# Mutating a minibinder against a bacterial pyridoxamine 5'-phosphate oxidase N-terminal domain-containing protein

Target sequence: MATLEMILNEAHTAVLATVDEKGRPHLRWMTPALIGGREGAVFAVTSPGFDKTRQLEKHPEVEWLFQTPLLDTVVMARGKINVLDNPSILAEVLESLGPYMHSFWRLQGEARDLVVLETIIEEAVCYWPLKGRKEVVSGW

Starting binder sequence: SSRQKEFLKQLLKEVGALSGEEDEAEEIANLDFDSADDLKKLRDFVKKLFKKNGMDVDFGDFDFGDDENPSEFISFIIAVLFFMIYYILRHQ

Predicted structure:
């Protein structure tokens, strides 16, 4: 379904929820990207200090929440996250982010210190809050 | 937008009820979300709710300043409150 692509064309940010060693959710504001040819995954870039990569290796189960600015559509996507040190994928993600990366880059300092977060989506639920409707969209 | 703010007010009341903070949630829901000071109160209250429910929310390194667009901030708050309700109901 192209619902997620539509949301990201309207909105530039999403929420990523990760789980620490005690099972506590940690939510943060992210700038996700979809990359042509890499379907079924959500990408983001972050600094190397993002939640110590060891936590993500132990608890790779994550959830993303995407929404349109007017809340017409909400997607909650569940999957497993990988931390990638791959210059080619990093370049693709940065290109996809375009102008929104400019602010993020200034805060991060240096581009080559950035890492890629790749989330392989396993399950998604679409909500239409104004209509009181939801639809489970599953992939594995 | 006014529809976005209406949803925020509804979510605040629901999360307040689920978190035992009904009185403060009602007070926050009646704020003017176009004021930077009121947005800070909203942010602080949401942080409090997350902590009370065994969660954490990071508003990031982005300091929006006095001229920030409140629509994106309100969208983020709505998103995290929606997640909190989902999480609480799933773990009852």
């Amino acid at each position: 379904m192209a619902t997620l692509e539509m949301i990201l064309n309207e909105a530039h940010t999403a929420v990523l929820a990760t789980v620490d060693e005690k099972g506590r959710p940690h939510l943060r504001w992210m700038t996700p990207a979809l990359i042509g040819g890499r379907e079924g995954a959500v990408f983001a870039v972050t600094s190397p200090g993002f939640d110590k990569t060891r936590q993500l290796e132990k608890h790779p189960e994550v959830e993303w929440l995407f929404q349109t600015p007017l809340l017409d559509t909400v997607v909650m996507a569940r999957g497993k996250i990988n931390v990638l040190d791959n210059p080619s994928i990093l370049a693709e993600v940065l290109e996809s982010l375009g102008p929104y990366m400019h602010s993020f880059w200034r805060l991060q300092g240096e581009a080559r210190d950035l890492v890629v977060l790749e989330t392989i989506i396993e399950e998604a639920v679409c909500y239409w809050p104004l209509k009181g409707r939801k639809e489970v969209v599953s992939g594995w | 937008s006014s529809r976005q703010k209406e949803f925020l007010k509804q979510l605040l009341k629901e999360v307040g009820a689920l978190s035992g903070e009904e009185d403060e949630a009602e007070e926050i829901a009646n704020l003017d979300f176009d004021s930077a000071d009121d947005l800070k109160k909203l942010r602080d209250f949401v942080k409090k709710l997350f902590k009370k429910n065994g969660m954490d929310v990071d508003f990031g390194d982005f300091d929006f300043g006095d001229d920030e667009n409140p629509s994106e901030f309100i969208s983020f708050i709505i998103a995290v409150l929606f997640f909190m309700i989902y999480y609480i109901l799933r773990h009852q």

All structures and binding outcomes described here were computed rather than measured.

## Design 1: p.Asn69Tyr/p.Ala79Gly

This pair of mutations in helix 4 was predicted to strengthen binding, and the design became the parent sequence. Tyr69 only grazed target His102, while Gly79 kept alanine's faint contacts with target Leu65 and Gln67. Elsewhere, binder Gln4 and Phe7 gained packing against target Leu70, and binder Phe62 against target Trp29, although binder Phe82 and Phe83 lost some contacts. Removing a methyl group may have let the helix settle differently, but neither mutation was tested alone.

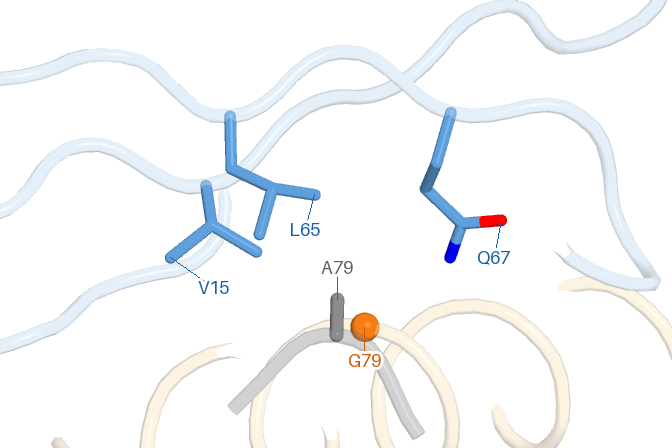
The p.Ala79Gly site, with the old side chain in gray, the new residue in orange and target Val15, Leu65 and Gln67 in blue. Only one of the repeated predictions is pictured each time, with dashes for its possible hydrogen bonds; the text follows the consensus of the predictions, so the two can differ.

## Design 2: p.Phe50Arg/p.Asp63Glu

These mutations were expected to reduce affinity sharply and were dropped. No reliable bound structure emerged. In the parent sequence, Phe50 in helix 3 lay against target Leu27, whereas loop residue Asp63 only brushed target Arg106. Placing a charge against leucine seemed the likelier problem, because burying a charged group costs its favorable interactions with water.

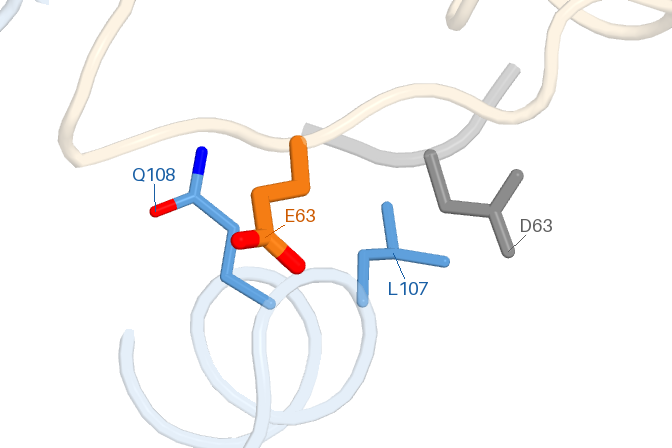
The p.Asp63Glu mutation beside target Leu107 and Gln108.

## Design 3: p.Asp56Trp/p.Val57Trp/p.Phe76Val/p.Phe83Ile

Binding was predicted to weaken greatly, and the parent sequence stayed. The binder could not be placed with confidence. Its Asp56 and Val57 had belonged to a short strand running along target Pro25 to Leu27. Binder Phe76 had covered target Val15, Arg28 and Trp29, and binder Phe83 had met target Ala17, Leu27, Leu65 and Met76. Crowding the strand, shrinking these helix side chains, or both could have spoiled the fit.

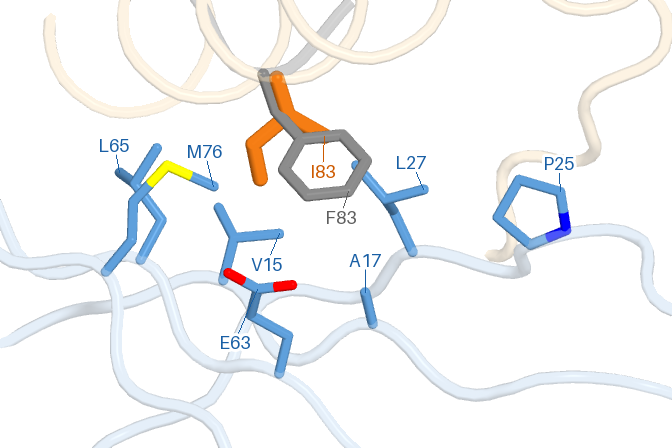
The p.Phe83Ile mutation among target residues including Ala17, Leu27, Leu65 and Met76.

## Design 4: p.Leu11Phe/p.Glu72Leu/p.Phe73Tyr/p.Tyr86Phe

Expected affinity was about the same, so none of these mutations was kept. Phe11 in helix 1 made fuller contact with target Leu71, and Phe86 reached target Tyr127 as well as Met76. However, binder positions 72 and 73 both let go of target Trp29. The gains and losses may have cancelled.

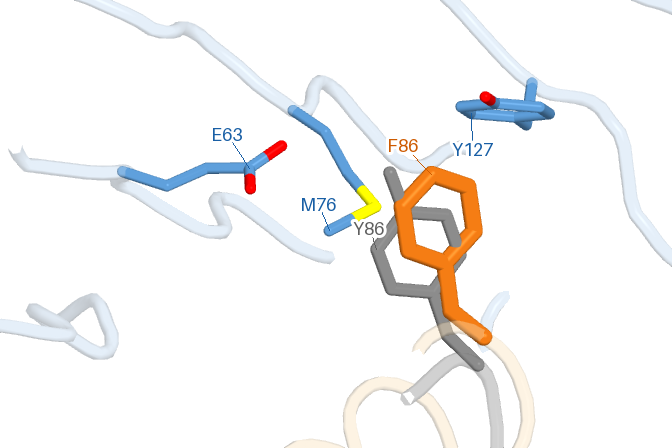
The p.Tyr86Phe mutation with target Glu63, Met76 and Tyr127.

## Design 5: p.Arg3Met/p.Asp58Thr/p.Glu72Asn/p.Phe82Leu

This combination was predicted to weaken binding severely and was discarded. With no dependable model of the complex, only the old contacts offered clues. Binder Phe82 had nestled among target Leu65, Leu71, Val74 and Pro129, a hydrophobic patch that leucine might fill less well. Yet binder Arg3, Asp58 and Glu72 had also touched the target, so the cause remained unresolved.

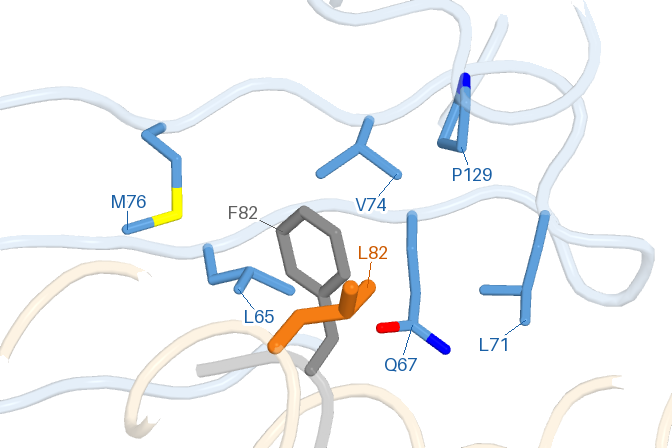
The p.Phe82Leu mutation amid target residues including Leu65, Leu71, Val74 and Pro129.

## Design 6: p.Arg3Tyr/p.Phe62Met/p.Phe76Leu/p.Tyr87Phe

Predicted binding hardly changed, leaving the parent sequence in place. Binder position 3 shifted from target Leu70 to Leu130. Met62 and Leu76 both preserved contact with target Trp29, and Phe87 rested on target Pro25 as tyrosine had. These sites appeared to accept other hydrophobic side chains, at least in combination.

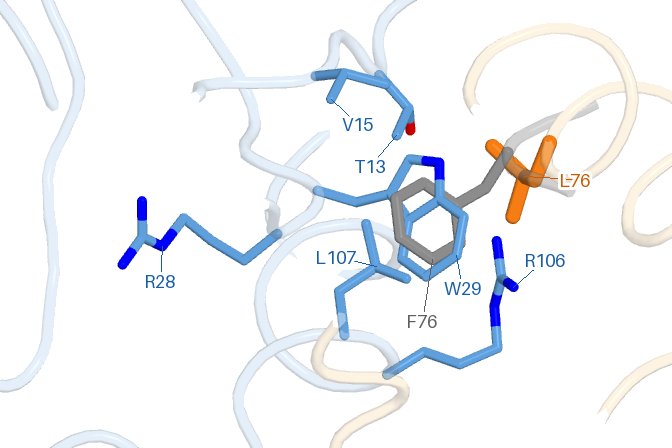
The p.Phe76Leu mutation near target Thr13, Val15, Arg28 and Trp29.

## Design 7: p.Ser35Asp/p.Tyr69Gln

The pair was expected to leave affinity essentially unchanged and was not adopted. Binder loop position 35 made no lasting target contact in either form, and position 69 traded a glancing touch of target His102 for one of Arg106. This hinted that the tyrosine ring was not essential to the gain in design 1.

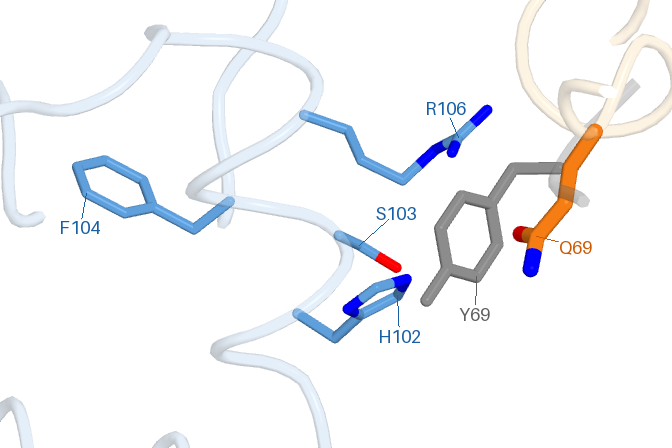
The p.Tyr69Gln mutation with target His102, Ser103, Phe104 and Arg106.

## Design 8: p.Tyr86Gln

On its own, this helix 4 mutation was expected to enhance affinity, and it entered the parent sequence. Gln86 kept the contact with target Met76 and added Tyr127. Binder Phe82 gained both of those partners while leaving target Leu65, and binder Phe7 gained target Leu130. Phe86 had also reached Tyr127 in design 4 without a net benefit, so the advantage may have come from a slimmer, flexible side chain letting its neighbors repack.

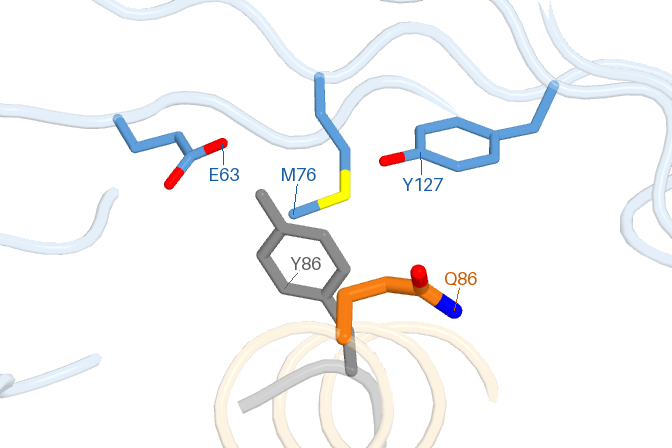
The p.Tyr86Gln mutation beside target Glu63, Met76 and Tyr127.

## Design 9: p.Gln4Arg

Arginine at this helix 1 position was predicted to strengthen binding and was carried forward. Glutamine had leaned on target Leu70, whereas arginine spanned both Pro69 and Leu70. No salt bridge appeared, which suggested that its long aliphatic stem was useful against this nonpolar loop.

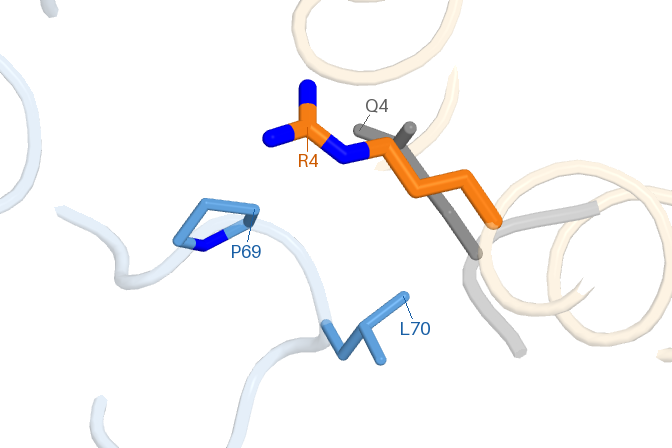
The p.Gln4Arg mutation next to target Pro69 and Leu70.

## Design 10: p.Phe50Leu/p.Asp56Ser/p.Tyr69Glu/p.Glu72Pro

No clear change in binding was predicted, and the parent sequence was retained. Leu50 made less contact with target Leu27, and binder positions 69 and 72 lost a hydrogen bond and a salt bridge, respectively, to target Arg106. Ser56 preserved the backbone hydrogen bonds to target Pro25 and Leu27 and added a hydrogen bond to His26. Because strands pair through their backbones, such pairing can survive a change of side chain.

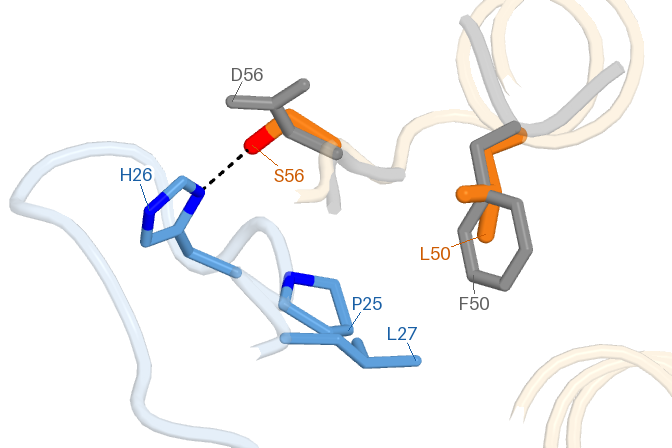
The p.Asp56Ser/p.Phe50Leu mutations with target Pro25, His26 and Leu27.

## Design 11: p.Glu72Ala

Affinity was expected to hold steady, and the mutation was set aside. Ala72 still touched target Trp29 but could not form glutamate's salt bridge with target Arg106. That ion pair probably contributed little, as is common when water competes for both charges.

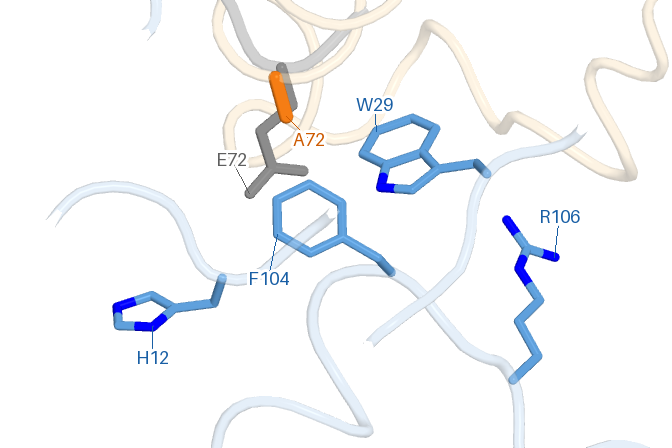
The p.Glu72Ala mutation near target His12, Trp29, Phe104 and Arg106.

## Design 12: p.Phe76Leu/p.Val80Ser

This design was predicted to bind about as well as the parent sequence and did not replace it. Leu76 kept target Trp29 but exchanged Val15 and Arg28 for Thr13. Ser80 gave up valine's packing against target Val15 and Leu27 and hydrogen-bonded to Trp29. Binder Phe59 and Phe73 also gained contact with that tryptophan, perhaps compensating for the lost packing.

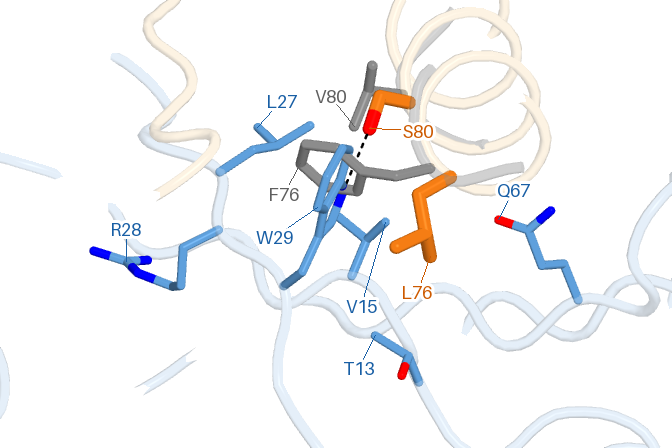
The p.Phe76Leu/p.Val80Ser mutations among target residues including Thr13, Val15, Leu27 and Trp29.

## Design 13: p.Val57Phe/p.Asp58Arg

Together, these strand mutations were expected to reduce affinity substantially and were rejected. Phe57 still met target Leu27, and Arg58 even extended the backbone pairing to target Trp29. Despite other new contacts, binder Arg4, Phe62 and Phe76 lost target Pro69, Trp29 and Arg28, respectively. Extra bulk or a positive charge near target Arg28 might have been responsible, but the contacts did not explain so large a drop.

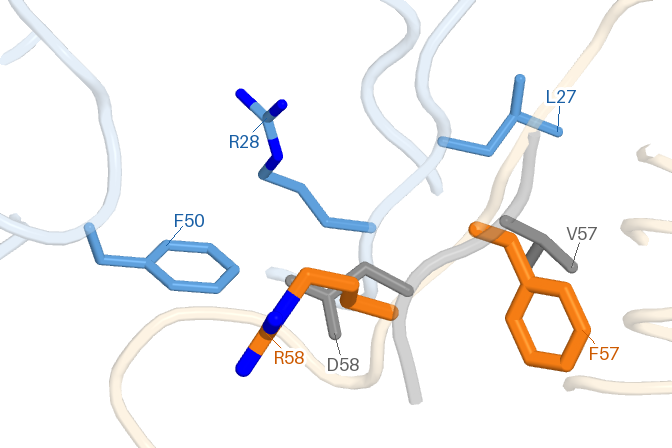
The p.Asp58Arg/p.Val57Phe mutations with the target's Leu27, Arg28 and Phe50.

## Design 14: p.Phe7Arg/p.Asn30Gln/p.Phe76Tyr/p.Met84Ala

Binding was predicted to strengthen, and all four mutations joined the parent sequence. Arg7 kept contact with target Leu130 and replaced packing against target Leu70 and Leu71 with a hydrogen bond to the Leu70 backbone. Tyr76 retained phenylalanine's partners and added target Trp105. Binder positions 30 and 84 had no persistent target contact, making the other two mutations the more plausible contributors, though neither was isolated.

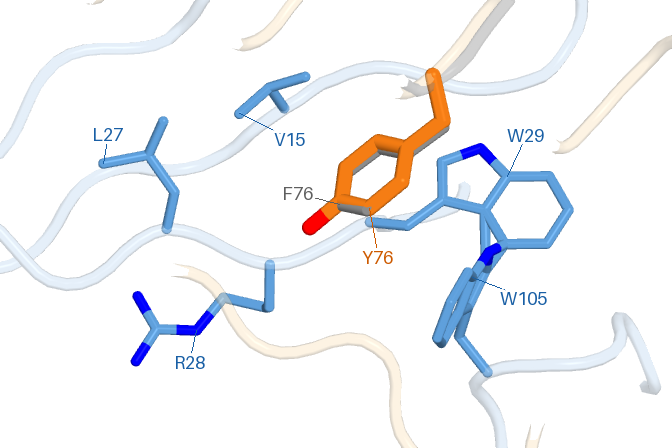
The p.Phe76Tyr mutation with target Val15, Leu27, Arg28, Trp29 and Trp105.

## Design 15: p.Met55Gln/p.Asp63Val

These loop mutations were predicted to weaken binding markedly and were not kept. Gln55 still lay against target Pro25, and position 63 moved from skimming target Phe104 to skimming Trp29. Farther away, binder Arg7 lost its hydrogen bond, and binder Tyr69 and Val80 lost target Phe104 and Val15, respectively. A polar amide may have suited the proline ring less well than methionine, or valine may have reshaped its loop.

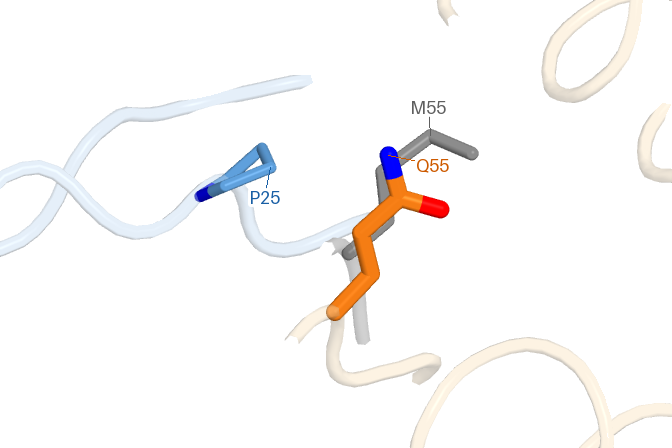
The p.Met55Gln mutation beside target Pro25.

## Design 16: p.Asp61Leu

Leucine here was expected to have little effect on affinity, so the parent sequence stood. This binder loop position exchanged a faint contact with target Phe104 for equally faint ones along target Arg106 to Gly109. Added hydrophobic surface apparently offered little without a snug place to bury it.

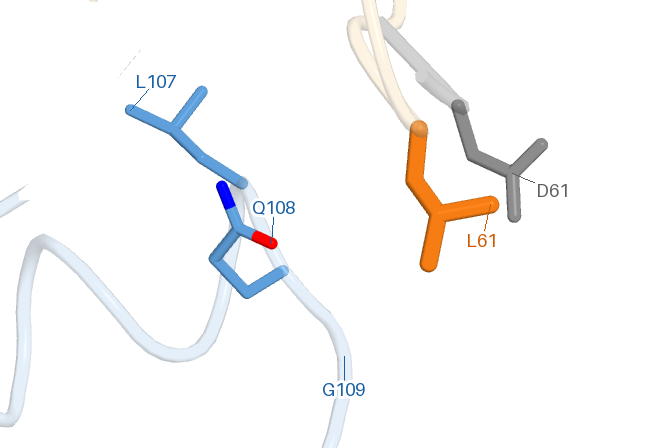
The p.Asp61Leu mutation near target Leu107, Gln108 and Gly109.

## Design 17: p.Val15Ala

Predicted binding stayed level, and this mutation in the binder's helix 1 was not retained. Neither side chain engaged the target consistently. Binder Tyr69 and Tyr76 lost their contacts with target Phe104 and Trp105, as they had in design 16, suggesting that those contacts were dispensable.

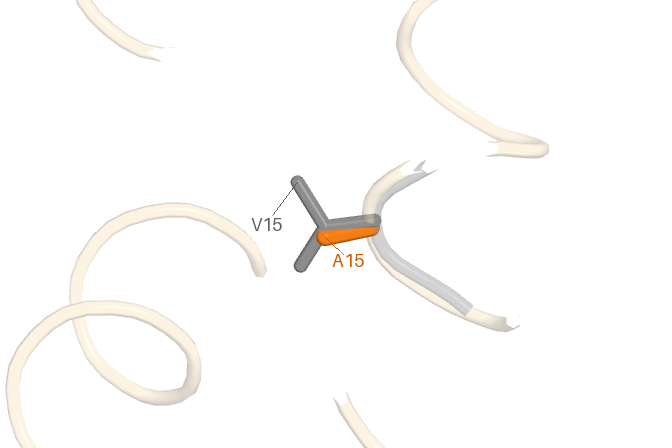
The binder's p.Val15Ala mutation, with no target residue near enough to show.

## The resulting binder

Design 14 was the best overall and was predicted to bind far more strongly than the starting binder. It carried p.Gln4Arg/p.Phe7Arg/p.Asn30Gln/p.Asn69Tyr/p.Phe76Tyr/p.Ala79Gly/p.Met84Ala/p.Tyr86Gln.

Final binder sequence: SSRRKERLKQLLKEVGALSGEEDEAEEIAQLDFDSADDLKKLRDFVKKLFKKNGMDVDFGDFDFGDDEYPSEFISYIIGVLFFAIQYILRHQ

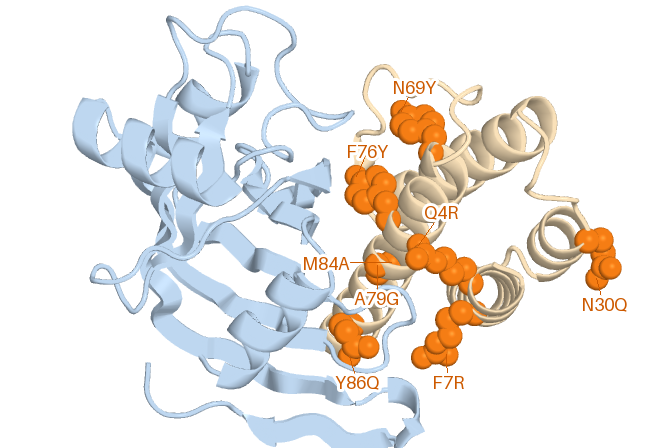
The whole final complex, with the target in pale blue, the binder in pale orange and side chains that differ from the start as orange spheres.

## What this target wanted from a binder

The predictions favored a short binder strand at positions 56 to 58, paired with the backbone of target Pro25 and Leu27, with nonpolar side chains at binder positions 50, 55 and 57 covering those residues. Alongside it, helix 4 laid Phe82 and Phe83 on the target's largely hydrophobic sheet and an aromatic ring at position 87 on target Pro25. Tyrosine at binder position 76 and glycine at 79 belonged to improved designs, though neither was tested alone and leucine was tolerated at 76.

The clearest individual preferences were glutamine at binder position 86, against target Met76 and Tyr127, and arginine at position 4, beside target Leu70. Binder positions 61, 69 and 72 were permissive.

The predictions disfavored combinations that enlarged binder Val57, shrank Phe82 or Phe83, put a charge at position 50 or made position 55 polar. Each of these came with other mutations, so they remained suspects rather than proven causes. Overall, the predictions favored preserving the strand and its hydrophobic surroundings while refining the edges of the interface.